# A helical minibinder against a DUF4365 domain-containing protein

The target is a DUF4365 domain-containing protein from Gammaproteobacteria, or possibly one domain of it.

Target sequence: MKTFRDLYIQLNGVNTETFTQKLESQTNSIWVRRKDKEEIASGEEHFMCFEAVKNDTIMPVALFLFPYSDAETWWVSNIVPTEQNELTHDQYNDALISFNEQIIQPAIIDTPITAQLTSDVITVASVAGIEVENALKRFSKLANKSTGTSHPSDQKRWFEFLTMAHHAHAKLDVNLIIHTLRELGWSGERAYELGLQFEFAESLLSYVQEQ

The binder is a 77-residue helical miniprotein, starting from: MSELFRELDEAYRRVGDLDVFLERLEEFLPSTMVERLRKRIRSRGFNRSEAVRFIFFSLVVYFEDADEIREFLEELR

Structure prediction before any mutation:
């Protein structure tokens, strides 16, 4: 399933001023630092803003970076359009890739700084692990797709998936489950019904666990 | 803290609920922008102050300047 990518940056001991100076040194005809906008947000927080000006490759956007969970990890936490258009997943991700390739990667050469660009595709394996995805695939492969979970063996494999997903403590989006089932050959109606069962089961299992 | 940040914080306090406040913001801001705000705030488990600051940073980059942010905050009143 398509998703918005994220960019995480670990400073690995490089101080903030050195990092920000390296990023600014990479500004170009597309990506410019907006210090005027940073001053509006100025305070005790570290915050950097870049804007993609008119160009031939990506939508005009603005983005910002700031510390994620501690002072050593930064992230690009949002990208917004500057021309009042909505951004598609592809437009958002293309802008992030451009920023990573043109600003981040050149800036971190010969430094201990690392950057990780996440996938533009989310899967059950990527969220809950391969074992949970395999349980879903085993259910799907063996189930009668016309009847869903009506047969006891199909229901047993479905319950095995549901309990494995719950115990993984993953935040699985029901839309990802529905999307995955449709890719595995389930009709839209059956995939939706199984999605409702997933939501119900997660709520019930969470309630039982809290007892 | 800037006066604009304090005005946004006051606007949020008047509503007192994140989902209601984000629905109000969605009347004026792109839906994908607000959905990103919602998902980030929830996945990070931001407290009220952290959430307001994250929203404020998003407004700072979205609008051209402080005057546009001020006009937006007046519409929220």
């Amino acid at each position: 399933m398509k998703t918005f990518r994220d960019l995480y940056i670990q400073l690995n001991g490089v101080n903030t001023e050195t990092f920000t100076q390296k990023l600014e040194s990479q500004t170009n005809s597309i990506w410019v630092r907006r210090k005027d906008k940073e001053e509006i947000a100025s305070g005790e927080e570290h915050f950097m803003c870049f804007e993609a000006v008119k160009n031939d490759t990506i939508m005009p956007v603005a983005l910002f970076l700031f510390p994620y969970s501690d002072a050593e990890t930064w992230w690009v936490s949002n990208i917004v359009p500057t021309e009042q258009n909505e951004l598609t997943h592809d437009q958002y991700n293309d802008a992030l890739i451009s920023f990573n390739e043109q600003i981040i990667q050149p800036a971190i050469i010969d430094t201990p700084i690392t950057a990780q660009l996440t996938s533009d595709v989310i899967t059950v394996a990527s969220v809950a692990g391969i074992e949970v995805e395999n349980a879903l695939k085993r259910f799907s492969k063996l189930a009668n797709k016309s009847t869903g979970t009506s047969h006891p063996s199909d229901q047993k494999r479905w319950f095995e998936f549901l309990t494995m997903a719950h115990h993984a403590h993953a935040k699985l989006d029901v839309n990802l489950i529905i999307h995955t089932l449709r890719e595995l050959g389930w009709s839209g109606e059956r995939a939706y019904e199984l999605g409702l069962q997933f939501e119900f089961a997660e709520s019930l299992l969470s309630y039982v666990q809290e007892q | 803290m800037s006066e604009l940040f304090r005005e946004l914080d006051e606007a949020y306090r008047r509503v007192g609920d994140l989902d209601v406040f984000l629905e109000r913001l969605e009347e004026f801001l792109p839906s994908t922008m607000v959905e990103r705000l919602r998902k980030r705030i929830r996945s990070r488990g931001f407290n009220r102050s952290e959430a307001v600051r994250f929203i404020f940073f998003s407004l700072v980059v979205y609008f051209e300047d402080a005057d546009e942010i001020r006009e937006f905050l007046e519409e929220l009143r």

The site spans target strands bearing Phe64, Phe66 and Trp75, a helix bearing Lys37, Ile40 and Ala41, and loops that supply Asp6, Asn78, Val80 and Glu86. The binder meets it mainly through helices 3 and 4. All structures and outcomes here reflect a computational model's view of the interface, not laboratory measurements. Each variant makes one change to the incumbent, the best design so far, and is compared with it.

## The end of helix 4

Tyr62→Asn is predicted to be strongly deleterious and is discarded. In the starting design, this helix 4 tyrosine rests against target Val80. With asparagine, the model cannot place the binder with confidence, so there are no new contacts to compare. A small polar amide is probably a poor substitute for an aromatic ring against a hydrophobic side chain.

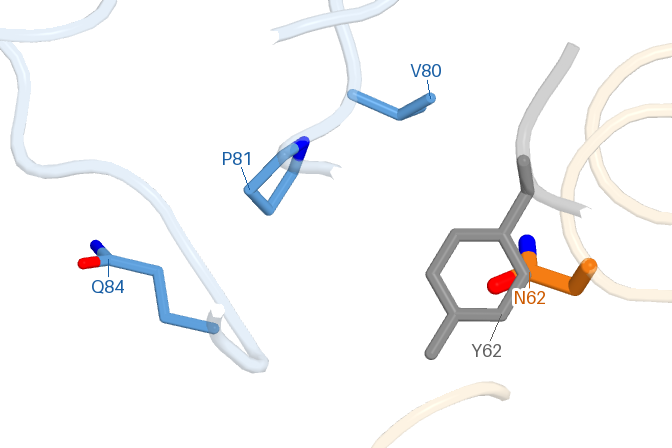
Binder Tyr62→Asn, with the old side chain in gray, the new one in orange, and target Val80, Pro81 and Gln84 in blue. Each close-up shows one of several predicted models, with close polar atoms joined by dashes; the description keeps to bonds found in a majority of the models.

With Val61→Ala, computed binding goes up, and this variant becomes the incumbent. Valine lies against target Cys49 and Phe64, whereas alanine lies against target Ala62 and Phe64, keeping the backbone hydrogen bond to target Lys37. Binder Val60 trades target Phe47 for Phe64, which binder Phe54 no longer touches, and binder Glu64 gains a backbone hydrogen bond to target Arg34. The smaller, helix-favoring alanine may let this end of the helix settle more comfortably against the strands.

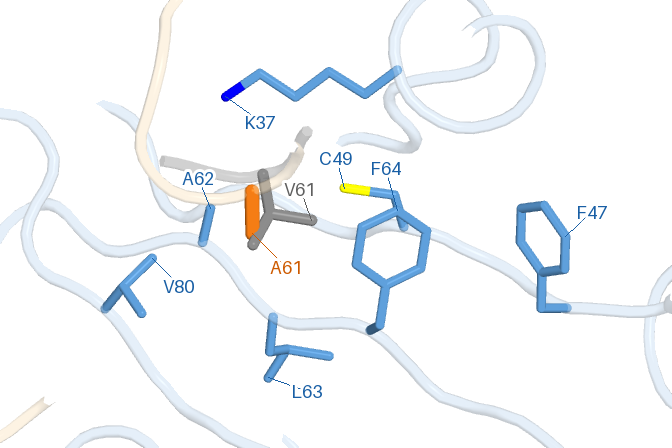
Binder Val61→Ala among target residues including Lys37, Cys49, Ala62 and Phe64.

## Helix 3 and the loop after helix 4

Arg36→Gln is predicted to be neutral, so the incumbent stays. In helix 3, glutamine preserves arginine's packing against target Phe4 and Tyr92, but loses the salt bridge to target Asp6 and the hydrogen bond to Tyr92. Binder Arg44 picks up a salt bridge to Asp6, which may compensate.

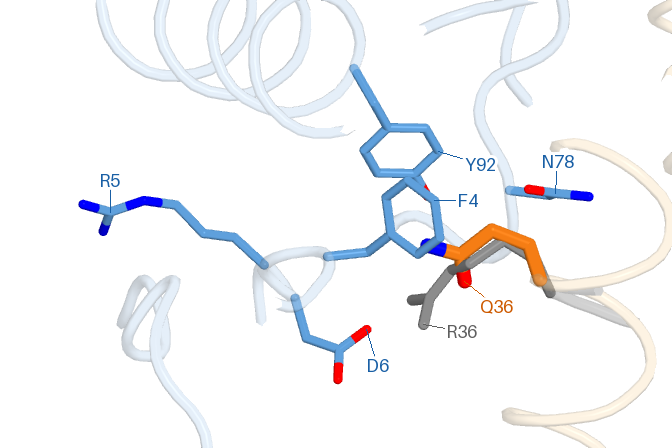
Binder Arg36→Gln with target Phe4, Asp6 and Tyr92.

Asp65→Ile makes the design far less likely to bind, by the model, and is dropped. The aspartate, in the loop after helix 4, only grazes target Ile40, yet the variant has no reliable predicted placement. So slight a contact does not explain the result. Aspartate often stabilizes turns and helix starts, so the loss may lie in the binder's own shape.

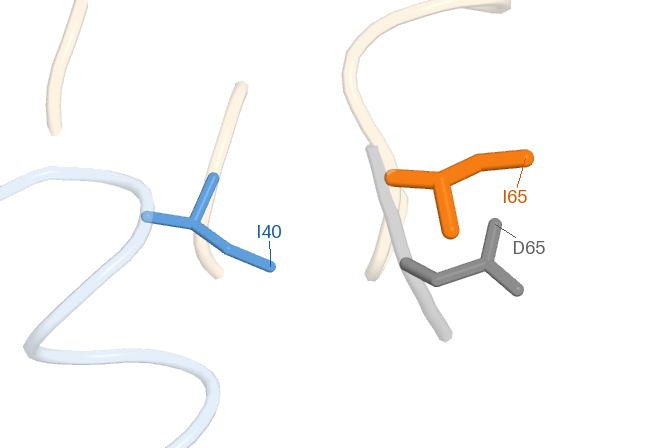
Binder Asp65→Ile beside target Ile40.

Glu35→Gln leaves computed binding about level and is not kept. This helix 3 glutamate just brushes target Phe4, and glutamine makes no lasting contact with the target. The negative charge here appears to contribute little.

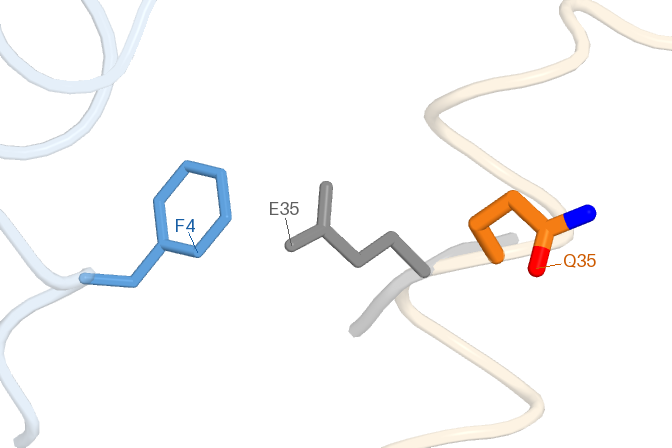
Binder Glu35→Gln beside target Phe4.

## The phenylalanine patch

Computed binding falls sharply with Phe57→Asn, and phenylalanine stays. From helix 4, its ring nestles against target Ala41, Phe47, Phe64 and Phe66, of which asparagine reaches only Phe64. Other contacts also disappear, including that between binder Ala61 and target Ala62. A short polar side chain probably leaves this hydrophobic patch poorly covered, and its amide finds little there to replace hydrogen bonds with water.

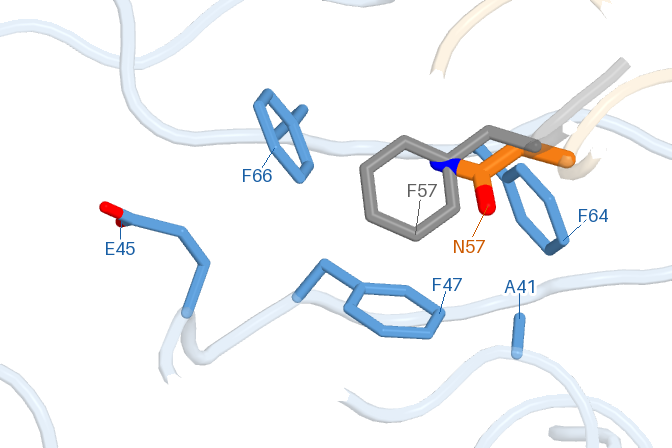
Binder Phe57→Asn with target Ala41, Phe47, Phe64 and Phe66.

## Helix 3 and the target's acidic loop residues

Arg40→Lys is predicted to be beneficial and joins Ala61 in the new incumbent. Arginine forms a salt bridge with target Asp6, leans on target Trp75 and hydrogen-bonds to the target backbone at Val76 and Ser77. Lysine keeps only the salt bridge. Around it, binder Arg44 replaces Arg36 as another partner for Asp6, binder Phe46 meets Trp75, and binder Thr32 shifts its packing from target Phe4 to Glu86.

The slimmer lysine may let its neighbors fit better while preserving the charge pair. However, the same Arg44 and Phe46 contacts appear with Arg36→Gln without a predicted gain, so they are not a sufficient explanation.

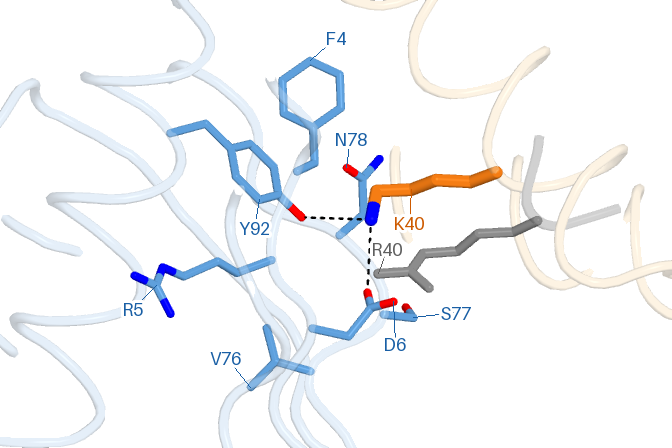
Binder Arg40→Lys among target residues including Asp6, Val76 and Ser77.

Thr32→Ser is predicted to be harmless but no improvement, and the incumbent stands. Near the start of helix 3, both residues hydrogen-bond to target Glu86 through backbone and side chain. Serine lacks threonine's methyl group and loses the packing against Glu86, which suggests that this packing is dispensable.

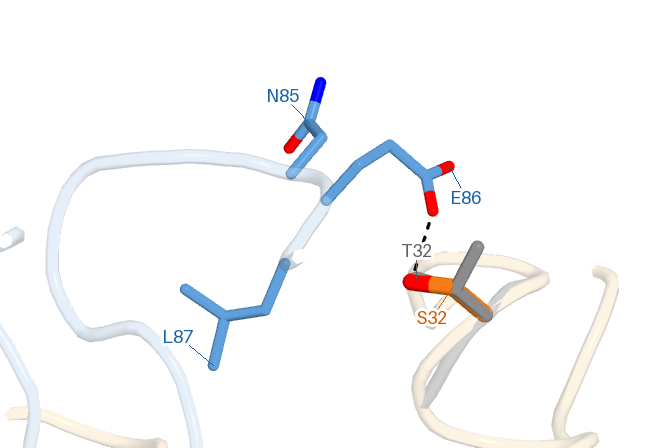
Binder Thr32→Ser with target Asn85, Glu86 and Leu87.

With Arg44→Ile, the design is about as likely to bind, by the model, and arginine stays. At the far end of helix 3, isoleucine gives up the salt bridge to target Asp6, keeps contact with target Trp75 and adds target Tyr68. Binder Lys40 also reaches Trp75. Added nonpolar contact may offset the lost charge pair.

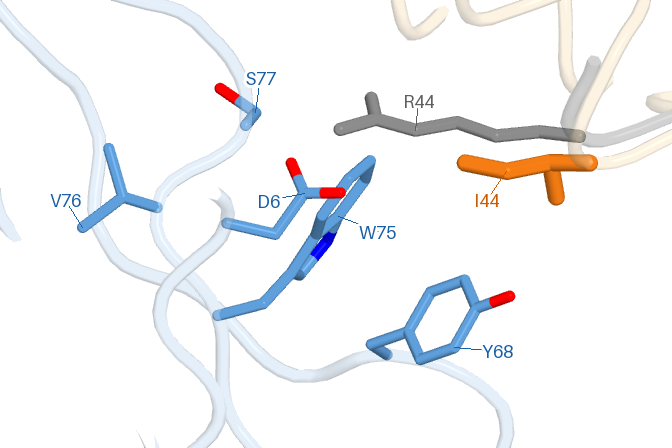
Binder Arg44→Ile with target Asp6, Tyr68 and Trp75.

Arg44→His is likewise predicted to be neutral and is not adopted. Histidine replaces the salt bridge with hydrogen bonds to target Asp6 and Tyr68, and lies against target Tyr68 and Trp75. Arginine, isoleucine and histidine all touch Trp75, so covering that ring may matter more here than charge does.

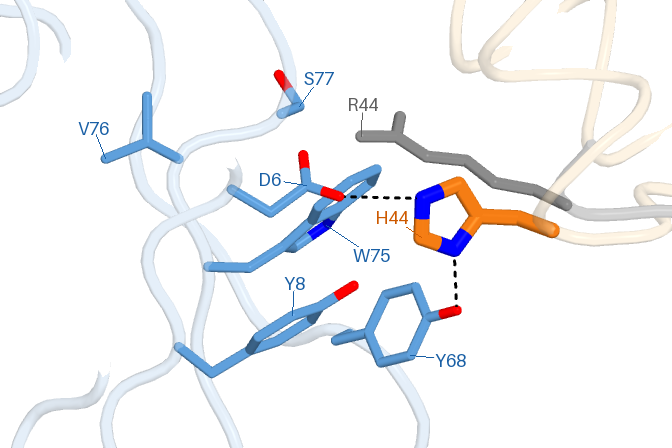
Binder Arg44→His with target Asp6, Tyr8, Tyr68 and Trp75.

## Helix 4 opposite target Ser77

Phe54→Glu has little effect on computed binding and is not carried forward. The incumbent's phenylalanine sits against target Ser77 and Asn78, both polar. Glutamate hydrogen-bonds to Ser77 and contacts target Phe66 and Trp75, while binder Arg36 regains its salt bridge to target Asp6. These partly polar surroundings may explain why a charge is tolerated.

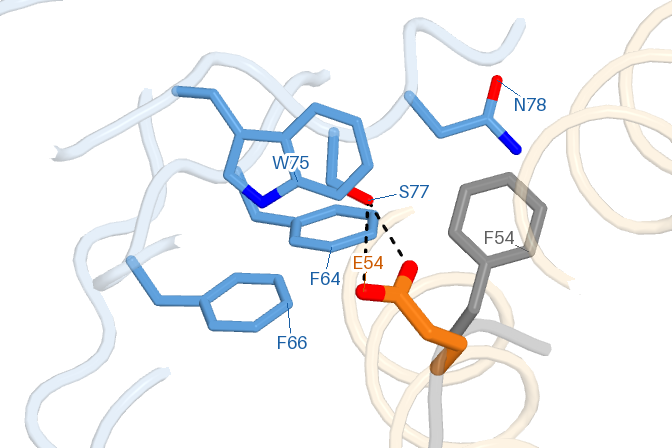
Binder Phe54→Glu with target Phe66, Trp75, Ser77 and Asn78.

Phe54→Asn is also predicted to be harmless, leaving the incumbent in place. Asparagine only skims target Phe66, Trp75 and Ser77. Elsewhere, binder Met33 gains a backbone hydrogen bond to target Asn78, and binder Arg44 loses its salt bridge. Neither the ring nor glutamate's replacement contacts therefore seem essential. The contrast with binder position 57 shows how much the same substitution depends on its surroundings.

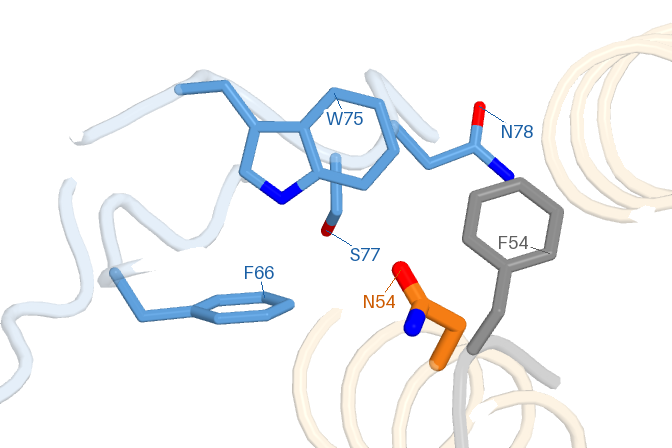
Binder Phe54→Asn with target Phe66, Trp75, Ser77 and Asn78.

## The approach to helix 3 and the flanks of helix 4

Computed binding holds steady with Pro30→Leu, and proline is retained. In the loop before helix 3, proline scarcely reaches target Glu86, whereas leucine rests against target Gln84 and Glu86. Binder Thr32, however, loses its backbone hydrogen bond to Glu86. Extra packing and a disturbed local geometry may cancel out.

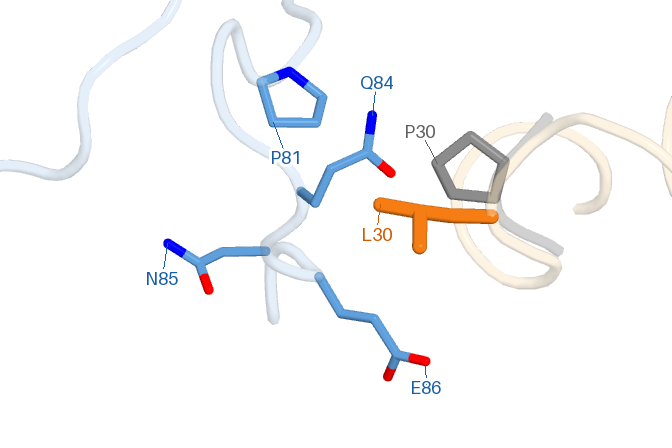
Binder Pro30→Leu with target Pro81, Gln84, Asn85 and Glu86.

Arg53→Trp is predicted to be neutral and is set aside. In the incumbent, this helix 4 arginine lies against target Phe66. Tryptophan makes only glancing contact with target Ala41, while binder Ser2 gains a hydrogen bond to the backbone of target Ile40. The large ring apparently fails to engage the nearby aromatic patch.

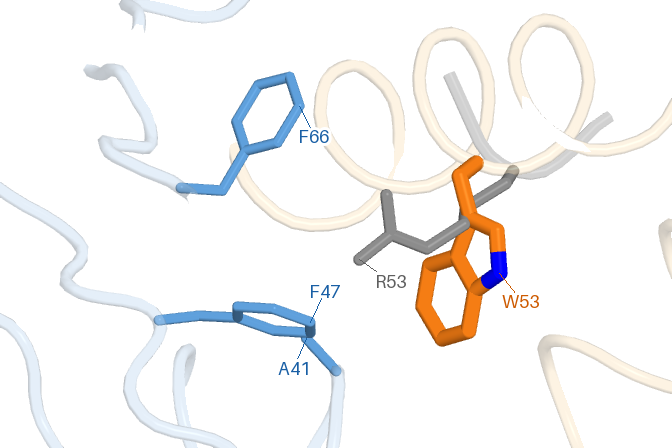
Binder Arg53→Trp with target Ala41, Phe47 and Phe66.

Ser58→Thr leaves the modelled likelihood of binding much the same, so serine stays. At this helix 4 position, a hydrogen bond to target Asn78 gives way to packing against the same residue. Binder Met33 gains a backbone hydrogen bond to Asn78, and binder Glu64 loses its salt bridge to target Arg34. The serine's hydrogen bond seems replaceable.

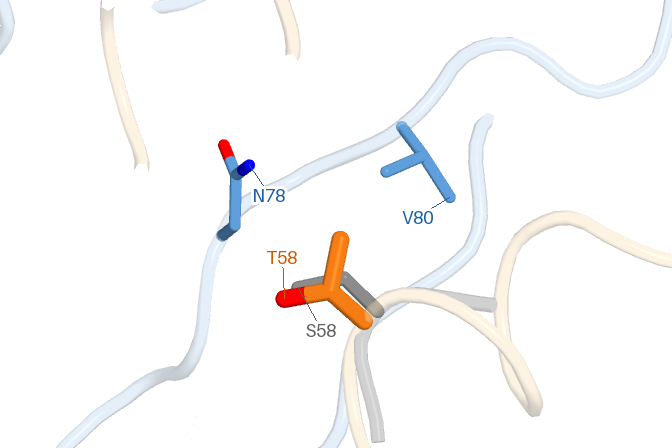
Binder Ser58→Thr with target Asn78 and Val80.

Ser31→Asn is predicted to be neither helpful nor harmful and is not kept. At the start of helix 3, serine has marginal contact with target Glu86, while asparagine forms a backbone hydrogen bond to it. Serine makes that bond in the starting design, so it probably owes little to the asparagine side chain.

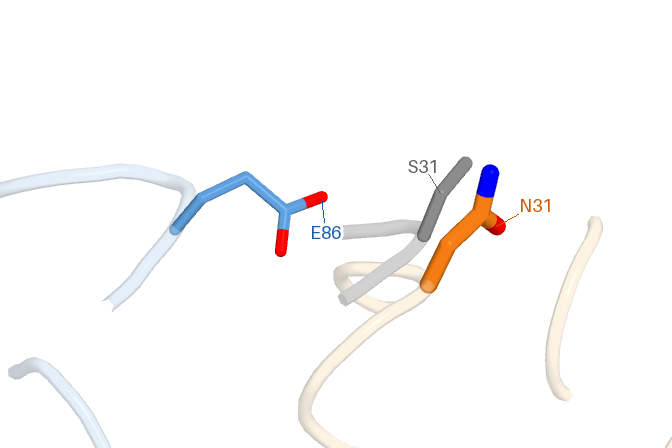
Binder Ser31→Asn beside target Glu86.

## The whole interface

The best design carries Val61→Ala and Arg40→Lys. It is more likely to bind than the starting design, by the model, and its interface is predicted with confidence.

Final sequence: MSELFRELDEAYRRVGDLDVFLERLEEFLPSTMVERLRKKIRSRGFNRSEAVRFIFFSLVAYFEDADEIREFLEELR

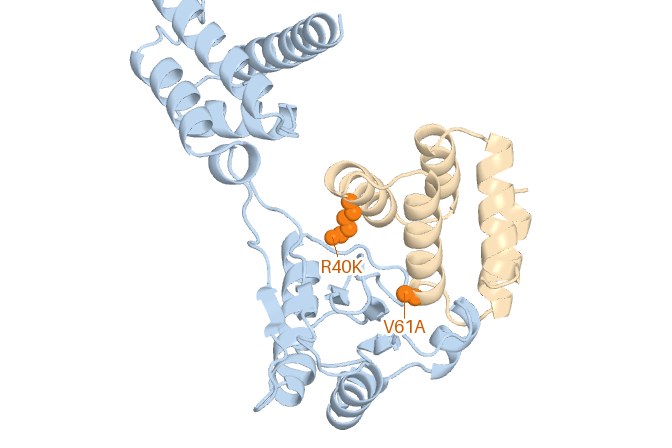
The final complex, with the target in pale blue, the binder in pale orange, and the side chains of binder Lys40 and Ala61 as orange spheres.

The predictions favor a binder anchored by the hydrophobic face of helix 4, with aromatic Phe57 on the target's phenylalanine patch and Tyr62 against target Val80 and Pro81. They prefer alanine to valine at binder position 61, where the helix passes close to target Lys37 and Phe64. On helix 3, they prefer lysine to arginine at position 40, opposite target Asp6, and accept either threonine or serine at position 32 to hydrogen-bond with target Glu86.

Binder positions 30, 31, 35, 36, 44, 53, 54 and 58 tolerate the individual changes tried, without predicted gain. The changes to avoid, by the model, are a small polar residue such as asparagine in place of binder Phe57 or Tyr62, and a branched hydrophobic residue such as isoleucine in place of binder Asp65, despite that aspartate's minimal contact with the target.